Q: The target is Arabidopsis thaliana ENHANCER OF AG-4 protein 2 (HUA2): EAAISRDAFEGMLETLSRTRESIGRATRLAIDCAKYGLASEVVELLIRKLESESHFHRKVDLFFLVDSITQHSHSQKGIAGASYVPTVQAALPRLLGAAAPPGTGASDNRRKCLKVLKLWLERKVFPESLLRRYIDDIRASG

The starting antibody Fv, with heavy (HC) and light (LC) chains each numbered sequentially, is: VH: QVQLVESGGGLVKPGGSLRLSCAASGFTFSDYYMHWIRQAPGKGLEWVSYISSSGSYIYYADSVKGRFTISRDNAKSSLYLQMNSLRAEDTAVYYCAREVFTKSWNPWAGYFDYWGQGTLVTVSS VL: DIQMTQSPSSLSASVGDRVTITCQASQDIQNYLNWYQQKPGKAPKLLIYDASNLKTGVPSRFSGSGSGTDFTFTISGLQPEDIATYYCQQYEDRPLTFGGGTKVEIK

A: All structures and binding outcomes here are computed predictions rather than measurements.

Q: The first trial is HC W105Y, in CDR-H3. The tryptophan lies against target T19, R20, I23, F64, D67 and S68, with a backbone hydrogen bond to R18. What happens?

A: The variant is predicted to bind more tightly and becomes the parent sequence. Tyrosine keeps the R18 bond and the packing against I23, F64 and S68, and adds hydrogen bonds to D67 and the S68 backbone. This site seems to suit a ring with a polar tip.

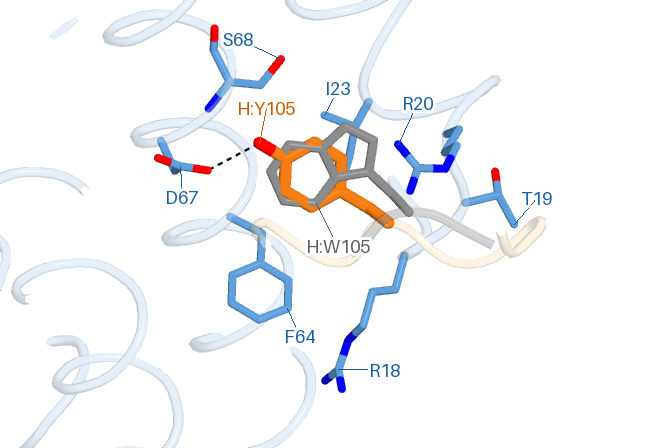
HC W105Y, with the old side chain gray, the new one orange, and target residues including I23, F64, D67 and S68 blue. The close-ups each come from a single predicted structure, whose polar contacts are dashed; only those that persist from model to model count as bonds in the text.

Q: What about HC N106Q next door, where the asparagine only grazes target R20?

A: Predicted binding is about the same, so the parent sequence stays. Glutamine also hardly reaches R20, which may be why its extra length matters little.

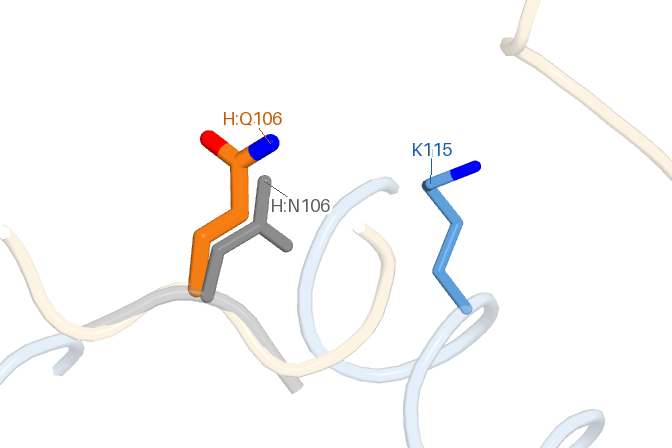
HC N106Q, shown with target K115.

Q: LC E92, in CDR-L3, forms a salt bridge with target K118. How does LC E92S fare?

A: It probably underperforms in silico and is not kept. Serine has a backbone hydrogen bond to K115 but no salt bridge, and HC F101 comes away from R20. Whether either loss matters is uncertain.

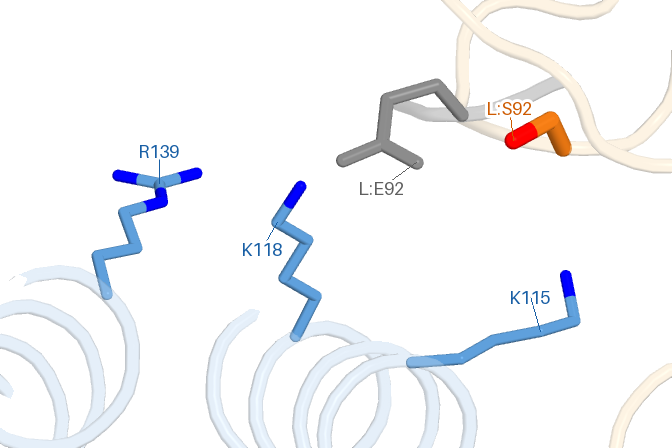
LC E92S with target K115, K118 and R139.

Q: And if LC E92M replaces that same K118-pairing glutamate?

A: The two are about level in silico, and glutamate stays. Methionine also trades the salt bridge for a backbone bond to K115, while LC Y91 and LC D93 gain contacts with K115 and K118, respectively. The bridge to K118 therefore looks replaceable.

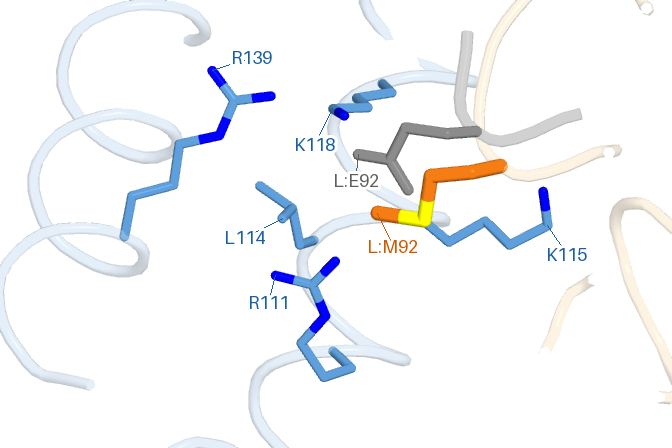
LC E92M among target R111, L114, K115, K118 and R139.

Q: LC E92D keeps the charge that meets K118 but shortens the side chain. What is the result?

A: This change outperforms the parent sequence in silico and is carried forward. Aspartate forms its salt bridge with K115 instead; LC Y32 loses contact with that lysine, and HC W108 gains contact with F64. The shorter acid may be better placed to pair with K115.

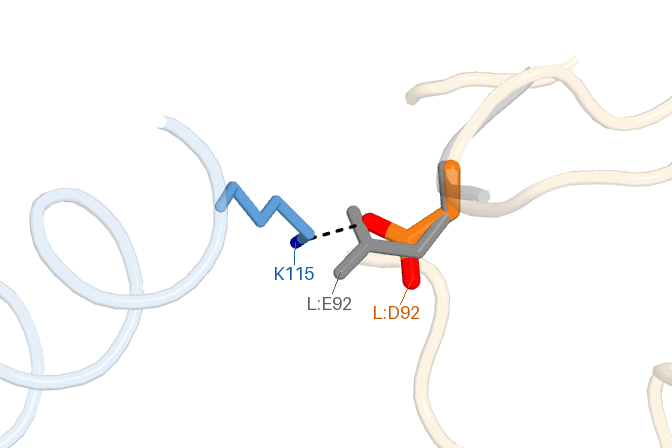
LC E92D beside target K115, with the old binder overlaid on the new pose.

Q: The next trial combines HC Y105L and LC R94K. The tyrosine bonds to target D67 and S68 and rests on F64 and its neighbors, while the CDR-L3 arginine pairs with E122, close to R123. How do they do together?

A: The pair is predicted to bind far more weakly, and both are dropped. Leucine still touches R20 and I23 but loses F64, D67 and S68. Lysine keeps the E122 bridge yet sits near the like-charged K115, whose bridge to LC D92 disappears. Losing the tyrosine's contacts is a plausible cause, but the two effects cannot be separated.

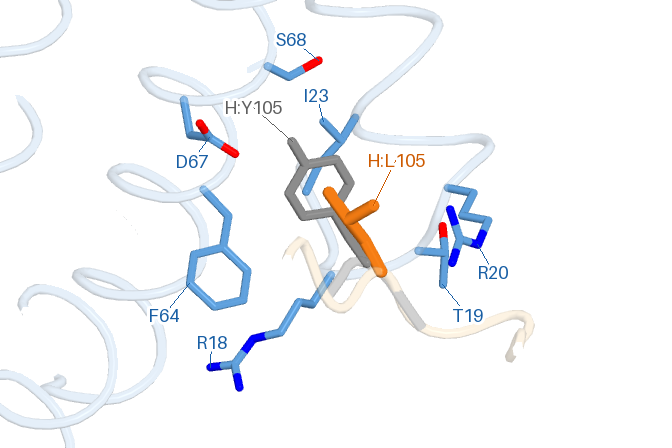
HC Y105L with target residues including R20, I23, F64, D67 and S68.

Q: What of HC F101V with HC W108L? In CDR-H3, the phenylalanine leans on target R20, and the tryptophan on F64 and K115.

A: Together they underperform in silico, leaving the parent sequence unchanged. Valine scarcely reaches R20, and leucine makes no consistent contact with the target. The smaller side chains probably leave surface uncovered, though neither can be blamed alone.

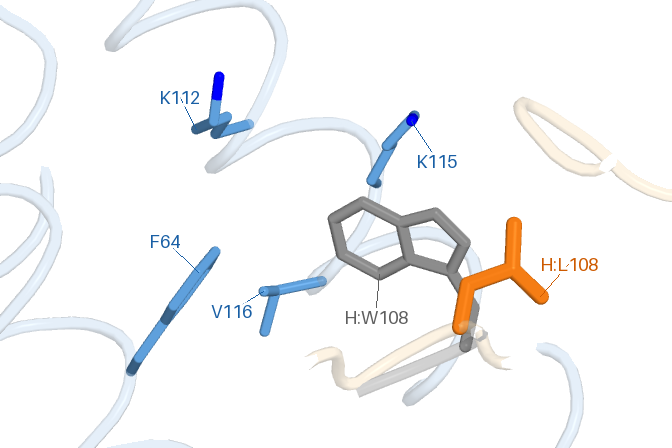
HC W108L with target F64, K112, K115 and V116.

Q: LC D92T puts threonine in place of the aspartate bridging to target K115. What follows?

A: The antibody is predicted to bind much more weakly, so aspartate remains. No reliable bound arrangement emerges, so contacts cannot explain the result. Charge loss may not be the whole story, since neutral methionine matches glutamate here.

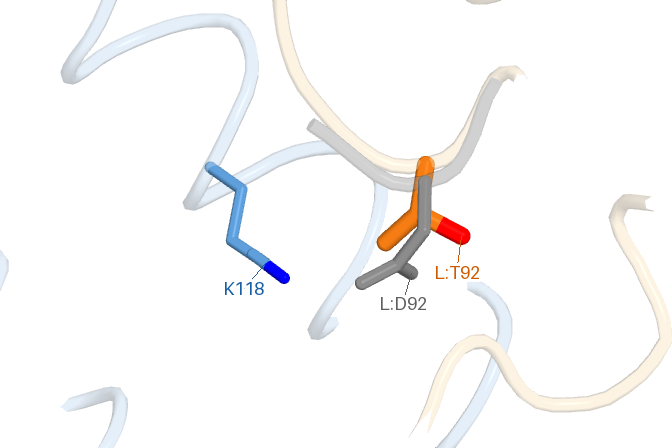
LC D92T with target K118, the old binder superimposed on the new pose.

Q: How about HC F101L with HC S104D? The phenylalanine contacts target R20, and the serine, also in CDR-H3, hydrogen-bonds to the R18 backbone.

A: This combination is predicted to bind more tightly, and both changes enter the parent sequence. Leucine holds the R20 contact, while aspartate lies against R18 without the serine's bond. An acid may suit this arginine-rich patch, although no salt bridge appears and either change could be responsible.

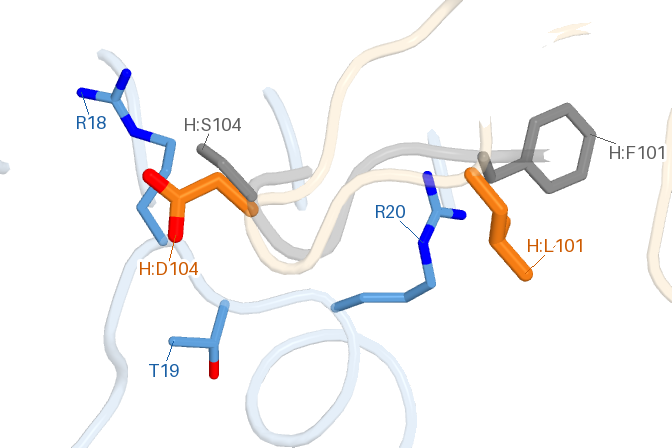
HC S104D and HC F101L alongside target R18, T19 and R20.

Q: In CDR-H2, HC Y57 hydrogen-bonds to target H74 and nestles against H74, S75 and R123. What does HC Y57D do?

A: It underperforms by a wide margin in silico and is set aside. Aspartate gains a salt bridge to R123 but gives up H74 and S75. HC Y33 also loses its hold on R123, and HC Y50 its bond to E122. A charge pair apparently cannot replace the ring and the network around it.

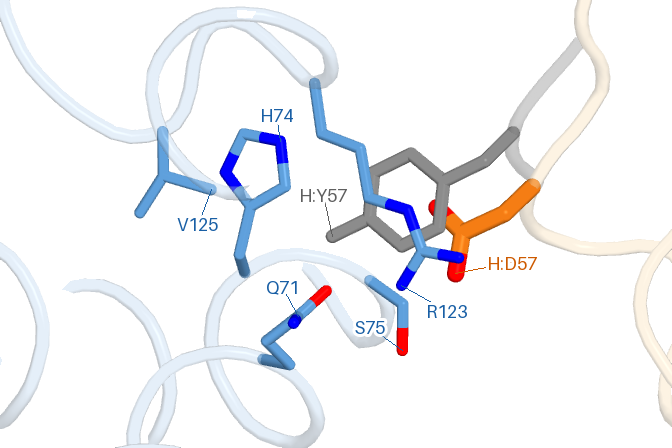
HC Y57D with target Q71, H74, S75, R123 and V125.

Q: HC K103, in CDR-H3, meets target R20 through a hydrogen bond between their backbones. What comes of HC K103H?

A: Histidine outperforms lysine in silico and joins the parent sequence. The backbone bond persists, and the new residue settles against T19. That packing may help, as may removing a positive charge near R18 and R20.

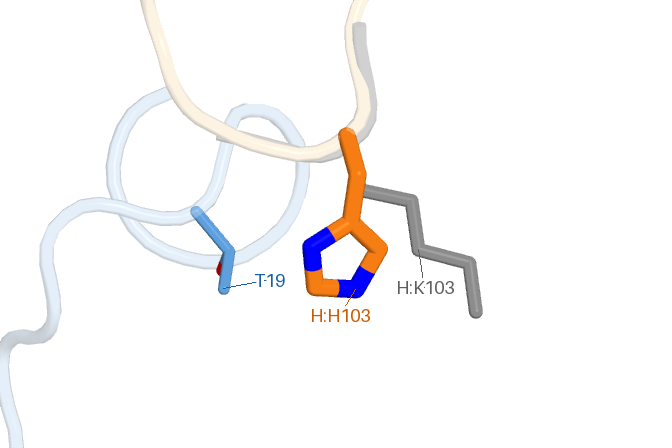
HC K103H next to target T19.

Q: LC Y91, in CDR-L3, only brushes target K115. How does LC Y91E compare?

A: It is predicted to bind more weakly, so tyrosine is retained. Glutamate does form a salt bridge with K115, but contacts shift elsewhere: HC Y50 loses its bond to R123, HC S56 leaves S75, and HC P107 moves from L119 to F64. The tyrosine may help by supporting the surrounding loops.

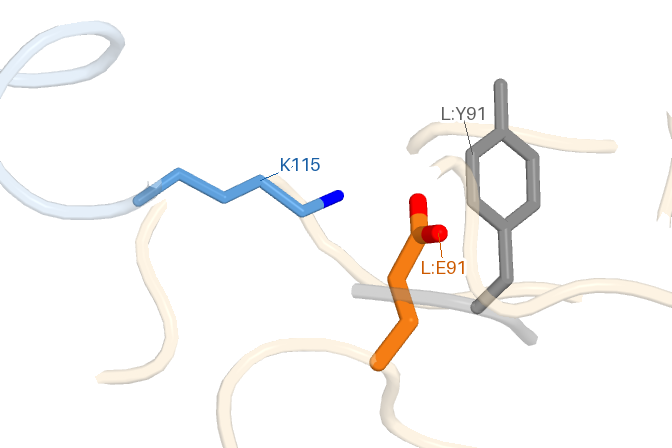
LC Y91E and target K115.

Q: And LC Q30G, in CDR-L1, where glutamine rests against target R111?

A: In silico it underperforms, and glutamine stays. Glycine has almost no contact with R111. The lost packing, and perhaps a more flexible loop, could account for that.

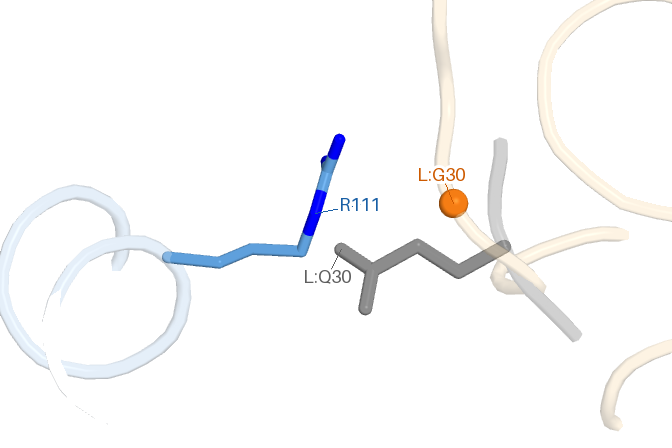
LC Q30G near target R111.

Q: HC W108 now sits against target F64, K112 and K115. What is the effect of HC W108E?

A: This variant is predicted to bind far more weakly and is not adopted. Glutamate bridges to K115 and touches L119, but loses F64 and K112 and approaches the negatively charged E122. Together with the trial containing HC W108L, this suggests that the site wants a broad aromatic surface.

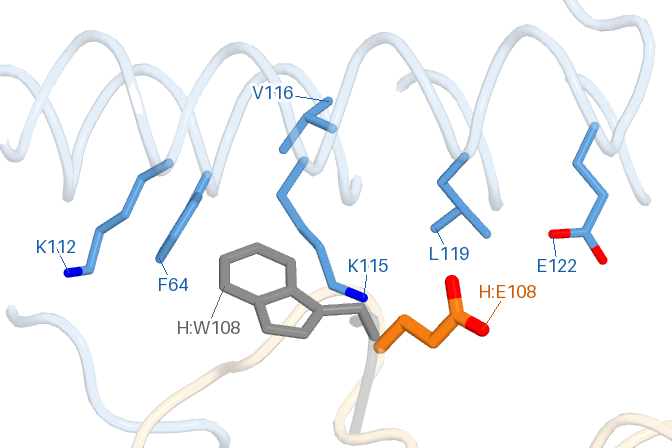
HC W108E amid target F64, K112, K115, V116, L119 and E122.

Q: Which design comes out best overall?

A: It carries HC F101L, HC K103H, HC S104D, HC W105Y and LC E92D. Its interface is confidently modelled, and it is predicted to bind far more tightly than the start. Its sequence is: VH: QVQLVESGGGLVKPGGSLRLSCAASGFTFSDYYMHWIRQAPGKGLEWVSYISSSGSYIYYADSVKGRFTISRDNAKSSLYLQMNSLRAEDTAVYYCAREVLTHDYNPWAGYFDYWGQGTLVTVSS VL: DIQMTQSPSSLSASVGDRVTITCQASQDIQNYLNWYQQKPGKAPKLLIYDASNLKTGVPSRFSGSGSGTDFTFTISGLQPEDIATYYCQQYDDRPLTFGGGTKVEIK

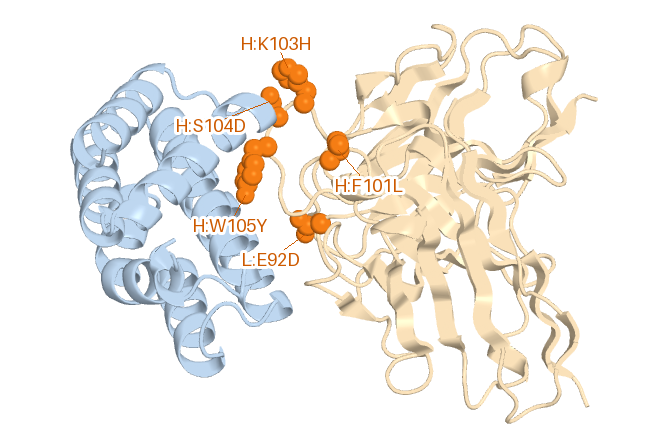
The whole final complex, with the target pale blue, the binder pale orange, and side chains that differ from the start as orange spheres.

Q: What does this target want from a binder?

A: The predictions favor aromatic side chains against its helices. Tyrosine at HC 105 covers I23 and F64 while bonding to D67 and S68, tryptophan at HC 108 spans F64, K112 and K115, and tyrosine at HC 57 meets H74, S75 and R123. HC Y33, HC Y50 and LC R94 add polar contacts around target E122 and R123.

Along target R18 to R20, they favor backbone hydrogen bonds from CDR-H3, with histidine at HC 103 and the pairing of HC L101 with HC D104. On the light chain, they favor a short acid at LC 92 for K115, glutamine over glycine at LC 30 for R111, and tyrosine over glutamate at LC 91.

They argue against trading aromatic residues for acids just because a target lysine or arginine is near. At HC 57, HC 108 and LC 91, that trade creates a salt bridge and still weakens predicted binding.